The target is a tRNA adenosine deaminase-associated protein from Actinomycetes: MAYFTAVLSPEGSGDDRDWRSVDIDLEAGSPDELGDALRGAVDDDDVPVLAVLEREDEWFALVRTDGGVDVRVFVSDAVAAADSAYAPLFAELPPAAAVVGEDGAEGGAGASEPDEDEVPATRPEPPVVEDVWAGDPELLTDLGCPAEVLVRLAGSGADPSAATVEIGEVLGFADVLESLR

The starting design is a 93-residue minibinder: SYMLRKILNFLYDIYVENPSYEEAKRRYEELMERLERESEKIKDPKERRMYRKTLRIFRYNANRILSRYPFDDPRLRELLKEFIEVLERLLSQ

Folding the sequences together gives this model.
Amino acid sequence: MAYFTAVLSPEGSGDDRDWRSVDIDLEAGSPDELGDALRGAVDDDDVPVLAVLEREDEWFALVRTDGGVDVRVFVSDAVAAADSAYAPLFAELPPAAAVVGEDGAEGGAGASEPDEDEVPATRPEPPVVEDVWAGDPELLTDLGCPAEVLVRLAGSGADPSAATVEIGEVLGFADVLESLR
Amino acid sequence: SYMLRKILNFLYDIYVENPSYEEAKRRYEELMERLERESEKIKDPKERRMYRKTLRIFRYNANRILSRYPFDDPRLRELLKEFIEVLERLLSQ
């Protein structure tokens, strides 16, 4: 199975954002190791660095660093990705059920919380798992790509390269990404 | 839907017949191999990816449950019913 990787960094913000590729070799490793490599690839510690990873016909992943120490990761299919060279990157990601159960896609219900005297946190017991994406679906929200786009692309059966191009169309890096193929 | 119906029939057969662990595992592995081969016959790439993803999700759930509970644990029968219910919902979509 073939892998594709690209490292991208924006300049500017909003509609003035201009993306460029960063020429580094991404090696398989832990989130911390990949984050260190991404931070080392740019001189400006305030600029986000985004890695796009694809496994042909199976999954895509996004890895982001900013001026902080944290590394944010999203993968479209953590089950498939666990059998890959990049498995260490995904090993500790929160699964979709944990993320959605916290907050996320509950959208319209807003009024839902309070008055359940129910025992609090026992609900994450293991139901049948229906979604296999994992990590942080909001990792591009501040740049203009809503979490629901990532979740929808992960669930849609889209070709990983088409999914990442669609994300790139939303954020403005699609042409740069395609030039690297 | 062909894949989901095959899996549903398998789960019903296991539930009704209650075979030994080794026989159930053998039937499970035979079914998984058959369904993997069927994916190669799907011509539409998007349909094939969704088929393979759905099959991967089913295998993941099966492995997760069997690693947590011994085969003779009564909670496995409740989880089998839950699998059946999930598949019936998906088939009614």

The site lies mostly on target loops. It comprises an acidic patch around D57 and D77, exposed backbone from A154 to G157, and a largely nonpolar surface formed by V79, A80 and the proline- and valine-rich stretch from P126 to V132. All structures and binding effects here are predictions from computer-modelled interfaces, not measurements.

Helix 3 of the binder supplies most starting contacts. Its R49 and R56 form salt bridges with target D57 and D77, respectively, its I57 and Y60 rest against target valines, and its K53, N61 and R64 hydrogen-bond to the target backbone. Helix 4 meets target V128 and E130. Each variant is made from, and compared with, the best design so far, called the baseline.

The binder bearing K46Q/R64L/R68Y is predicted to outperform the starting design. All three changes lie in helix 3. Q46 hydrogen-bonds to the backbone of target S156, which the lysine only grazed. L64 trades a backbone hydrogen bond for packing against target P127, and Y68 reaches target E125 and P126, where the arginine had no stable partner. Binder K53 and Y69 also gain contacts, with target G155 and P126 respectively, while helix 4 loses packing on target V128 and its salt bridge to E130. Nonpolar and aromatic side chains plausibly suit the exposed proline rings, although no single change can be credited. This variant becomes the baseline.

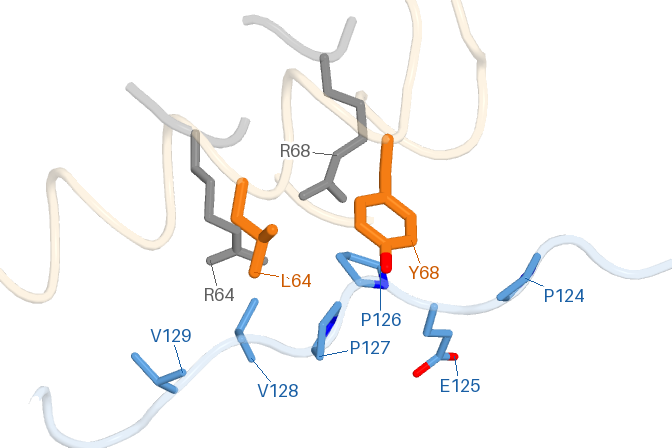
R64L and R68Y are shown beside target P124 to V129, with old side chains in gray, new ones in orange and target residues in blue. Only one of the repeated predictions is pictured each time, with dashes for its possible hydrogen bonds; a bond that most other predictions lack is treated as absent in the text.

Introducing P45G/Y69L/P70K/R75Y brings a decline in predicted binding. Binder positions 45 and 70 make no lasting target contact before or after. In the binder loop, L69 loses the tyrosine's packing on target P126, while Y75 in helix 4 picks up target R123. The binder shifts, gaining contact with target G157 but drawing its Y68 off target P126. Replacing two prolines may also make the binder more flexible. The baseline is kept.

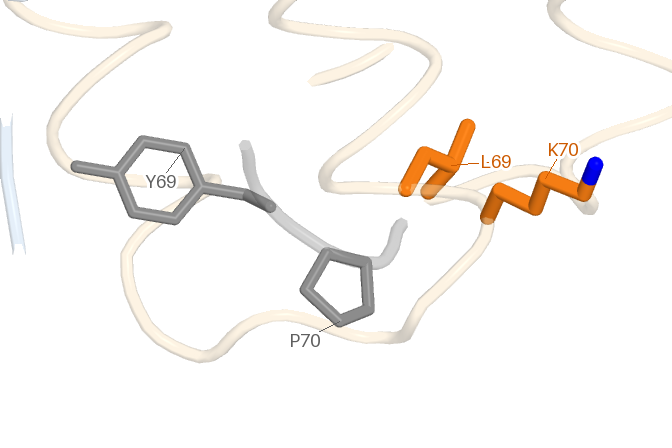
Y69L and P70K are shown with the old binder laid onto the new pose and no target residue close enough to draw.

When Q46K/R52G/I57N/L64I is introduced into the baseline, predicted binding falls sharply, and the binder can no longer be placed reliably on the target. In the baseline, Q46 bonds to target S156, R52 brushes target D57, and I57 and L64 cover target V132 and P127. A polar asparagine is probably a poor partner for the valine, and glycine within helix 3 may destabilize it. None of the changes is retained.

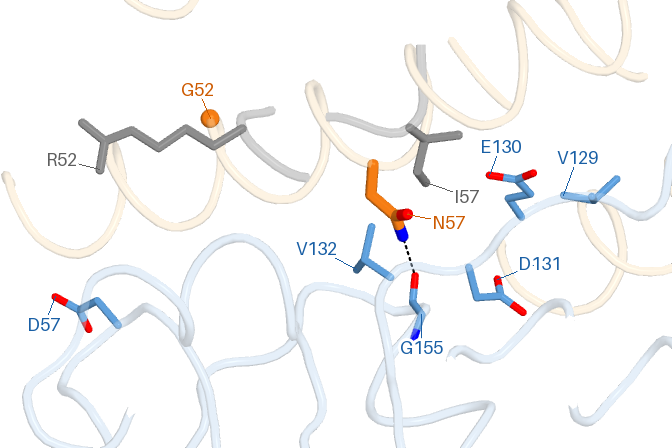
I57N and R52G are shown with target D57, V129 to V132 and G155.

Next to the baseline, the Q46H/R49L/I65L/R75G variant is predicted to bind far worse, and it yields no dependable complex. Binder I65 has only marginal contact in the baseline, and R75 has no steady partner. Binder R49, however, pairs with target D57, bonds to the G157 backbone and lies against A158 and D159. A leucine side chain can supply neither the charge nor the hydrogen bond, making it a likely cause, although H46 may also disturb the bond to target S156. The variant is discarded.

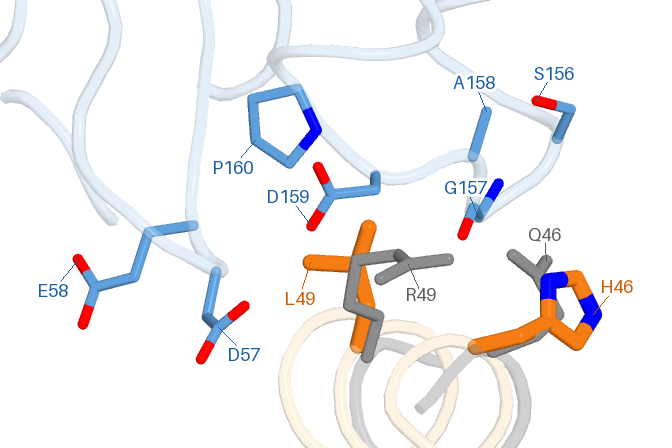
R49L and Q46H are shown with target D57, E58 and S156 to P160.

The binder bearing I57V/S67P/V86I is predicted to underperform the baseline by a wide margin. V57 still touches target V132, and binder positions 67 and 86 have no steady contact in either form. Only the packing of binder Y69 on target P126 disappears, which seems little for so large a drop. Proline lacks the backbone NH that a helix uses, so P67 may distort the end of helix 3. The baseline stands.

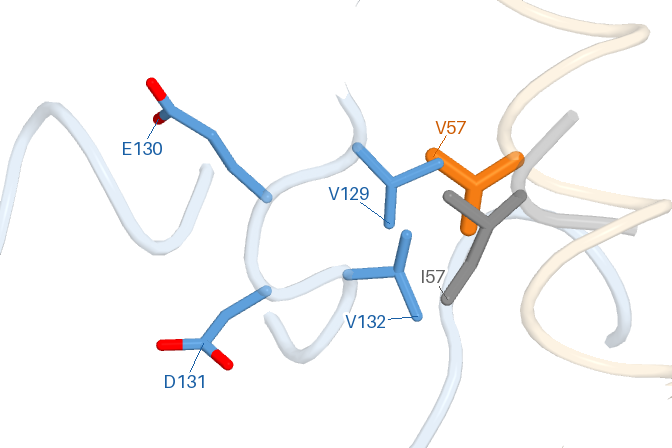
I57V is shown with target V129, E130, D131 and V132.

Introducing M50Y/Y60M/Y69I/R75E gives a steep decline in predicted binding and leaves the binder's placement uncertain. In the baseline, Y60 spans target V79, P95 and V129, and Y69 lies on target P126. Methionine and isoleucine may fail to reproduce these flat aromatic surfaces. Tyrosine could also be too bulky where binder M50 skims target G155 to G157, whereas binder R75 has no stable contact to lose. These changes are dropped.

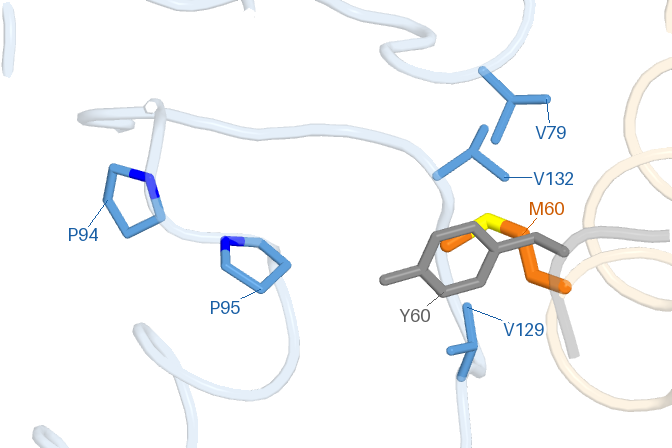
Y60M is shown among target V79, P94, P95, V129 and V132.

When V16A/I57V/Y69L/R75Y is introduced, modelled binding declines greatly. V57 keeps target V132 and adds V129, and Y75 gains packing and a hydrogen bond with target R123. The binder moves, however, so that its Y68 leaves target P126 and picks up P124, while L69 loses the tyrosine's hold on P126. Position 16 in helix 1 stays out of the interface. Both variants carrying Y69L/R75Y thus shift and fare worse, suggesting that reaching target R123 is not enough to offset the accompanying changes. The baseline is unchanged.

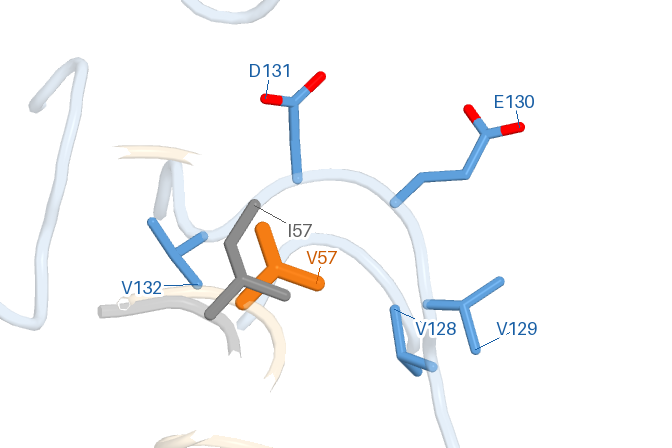
I57V is shown beside target V128 to V132.

Next to the baseline, the Y15I/I57V/R75K variant is expected to bind much more weakly. V57 retains target V132 and adds E130, binder positions 15 and 75 remain without steady partners, and binder K53 loses its hydrogen bond to target G155. These small differences do not explain the result. Replacing Y15 might disturb the binder's own packing around helix 1, but that change is not tested alone. The variant is set aside.

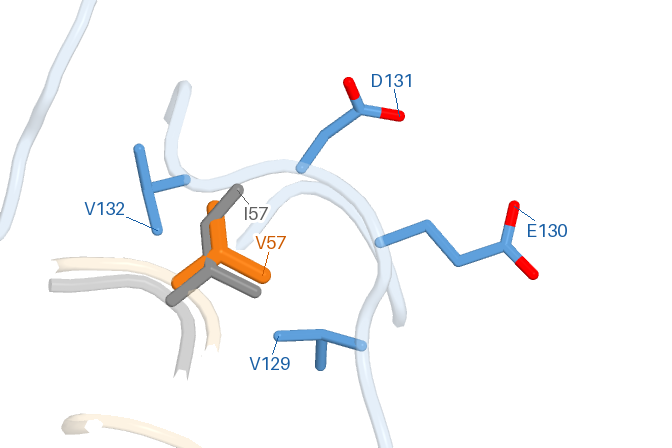
I57V is shown against target V129 to V132.

The binder bearing M50I/R56K/Y68E is predicted to fall far short of the baseline, with no well-defined binding geometry. Baseline R56 bridges target E58 and D77 while lying against V79 and A80. Lysine keeps the charge but lacks the broad guanidinium group suited to engaging both acids. E68 puts a negative charge where tyrosine packed on target E125 and P126, which may cause repulsion, and I50 adds a branched side chain near target G155 to G157. Nothing is carried forward.

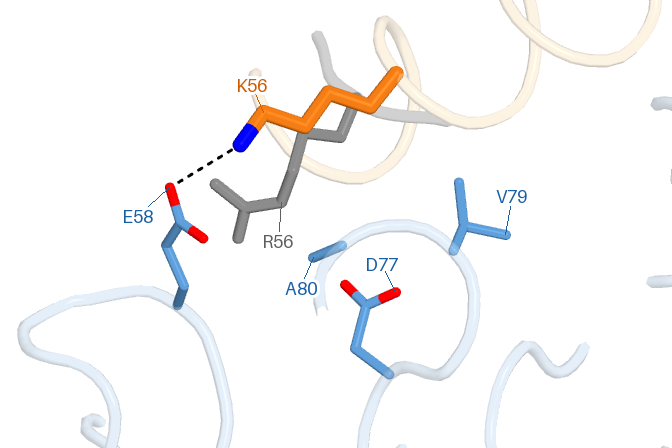
R56K is shown with target E58, D77, V79 and A80.

Introducing S67K/Y68N/R75K/K81E produces a large loss of predicted binding. Of the replaced residues, only Y68 consistently touches the target, and the smaller, polar asparagine gives up its packing on target E125 and P126. Binder M50 gains contact with target G157, while binder K53 loses its bond to target G155. The result is consistent with a useful role for the ring at position 68, though the other changes could act through the binder's fold. The baseline remains.

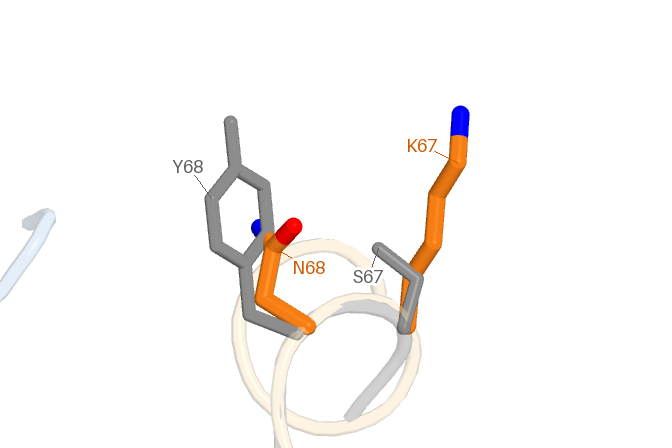
Y68N and S67K are shown with the old binder superposed on the new pose and no target residue near enough to include.

When M50S/K53T/L64V is introduced, computed binding drops steeply and no reliable complex emerges. Each change shortens a side chain on helix 3. Baseline K53 forms a salt bridge with target D131 and hydrogen-bonds to the backbone of A154 and G155, and threonine has neither its reach nor its charge. That loss probably matters, although V64 may also cover target P127 less well, and S50 may forfeit the methionine's glancing contact. The changes are not kept.

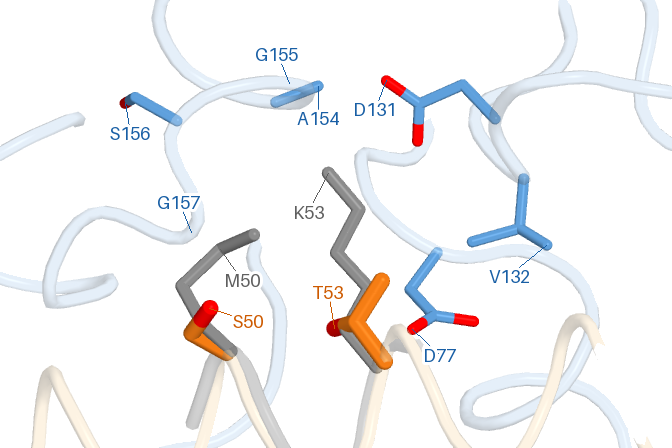
K53T and M50S are shown near target D131 and A154 to G157, with the variant laid onto the earlier design's pose.

Next to the baseline, the K53Y/N61F/L64H/Y68I variant is predicted to bind far worse, and its position on the target is unresolved. Baseline N61 lies against target V128 and hydrogen-bonds to the V129 backbone, a bond that a phenylalanine side chain cannot make. Y53 removes the charge facing target D131, while H64 and I68 alter the surface that meets target E125 to P127. Putting bulky rings in place of polar anchors is a plausible cause. The baseline is retained.

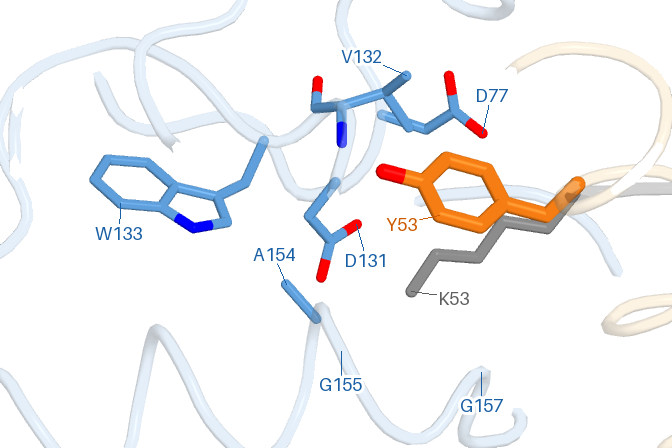
K53Y is shown near target D77, D131 to W133, A154, G155 and G157, with the variant laid onto the earlier design's pose.

The binder bearing I7Q/I57V/L64I/F83Q is predicted to outperform the baseline. In helix 4, where F83 had no steady contact, Q83 lies along target P126, P127 and V128 and hydrogen-bonds to the V128 backbone. The binder settles into a shifted position, with V57 touching target V129 through V132 and I64 still on target P127. Position 7 in helix 1 remains outside the interface. Binder V86 regains target V128, binder R56 adds packing on target D77, and binder K53 exchanges its backbone hydrogen bonds for packing on target G155. Binder Y68 leaves target P126 and now rests on P127.

Glutamine offers an attractive explanation, since its amide can bond to exposed loop backbone where phenylalanine cannot, but its effect is not isolated. I57V and L64I also occur in much poorer variants, so a failed combination does not rule out each of its parts. All four changes enter the new baseline.

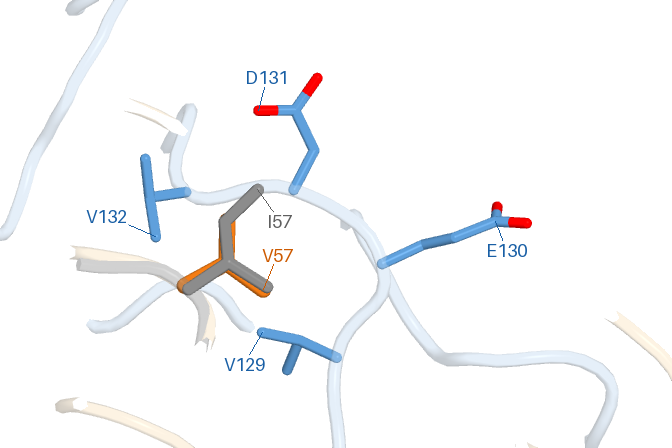
I57V is shown alongside target V129, E130, D131 and V132.

Introducing R56K/Y60R/I64A/Y68N causes a large decline in predicted binding, with no trustworthy arrangement of the complex. K56 replaces the arginine paired with target D77, and R60 brings a charge to the nonpolar patch of target V79, P95 and V129. A64 and N68 shrink the side chains covering target P127. Lost packing along much of helix 3 probably contributes, and the variant is rejected.

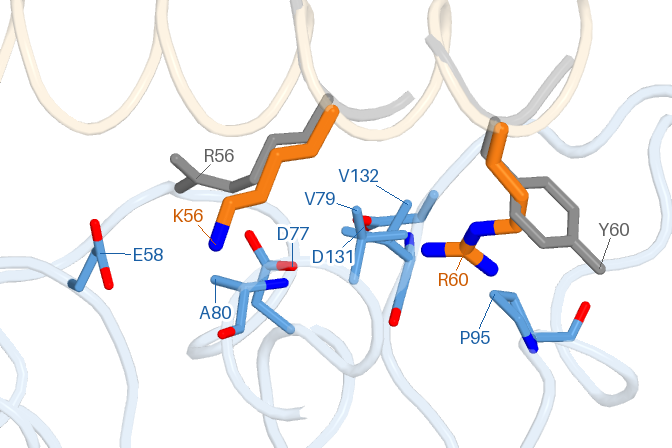
Y60R and R56K are shown near target E58, D77, V79, A80 and P95, with the variant laid onto the earlier design's pose.

When Q46N/K53Q/R56W/Q83L is introduced, predicted binding weakens greatly and the binder finds no convincing placement. Q53 and W56 remove the positive charges paired with target D131 and D77. N46 may be too short to reach the backbone of target S156 and G157, and L83 cannot make the glutamine's hydrogen bond to target V128. The combined loss of polar interactions is the likely reason. The baseline is kept.

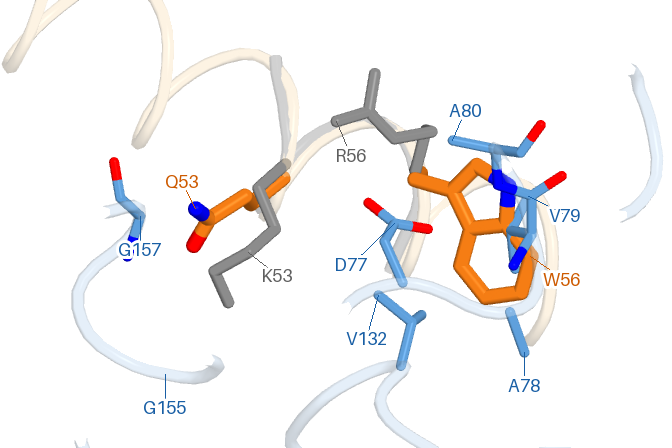
R56W and K53Q are shown near target D77 to A80, V132, G155 and G157, with the variant laid onto the earlier design's pose.

The best design overall carries I7Q/K46Q/I57V/R64I/R68Y/F83Q relative to the start. It is predicted to bind far better than the starting design, and its interface is modelled with confidence.

Its sequence is: SYMLRKQLNFLYDIYVENPSYEEAKRRYEELMERLERESEKIKDPQERRMYRKTLRVFRYNANIILSYYPFDDPRLRELLKEQIEVLERLLSQ

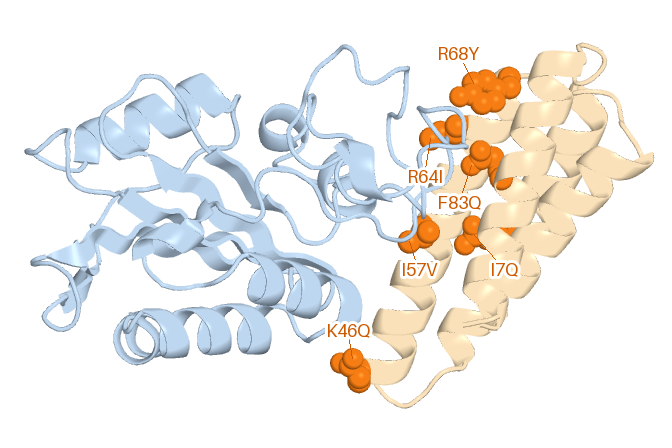
The final complex is shown with the target in pale blue, the binder in pale orange and side chains that differ from the start as orange spheres.

Against this target, the predictions favor a binder helix that runs from polar anchors to nonpolar packing. Long, positive side chains at binder R49, K53 and R56 pair with target D57, D131 and D77, respectively. Amides suit the exposed backbone, with binder Q46 at target S156 and G157, binder N61 at target V129, and Q83 from helix 4 at target V128. The nonpolar surface is matched by an aliphatic residue at binder position 57 against target V132, an aromatic ring at 60 across target V79, P95 and V129, and leucine or isoleucine at 64 with tyrosine at 68 over the target's loop prolines. Binder V86 and L90 extend this packing from helix 4.

The predictions disfavor combinations that remove the positive charges, substitute lysine for binder R56, replace the contacting tyrosines, or put glycine or proline within helix 3. Because every variant combines several changes, these preferences are inferences about the interface as a whole and are less certain for any single position.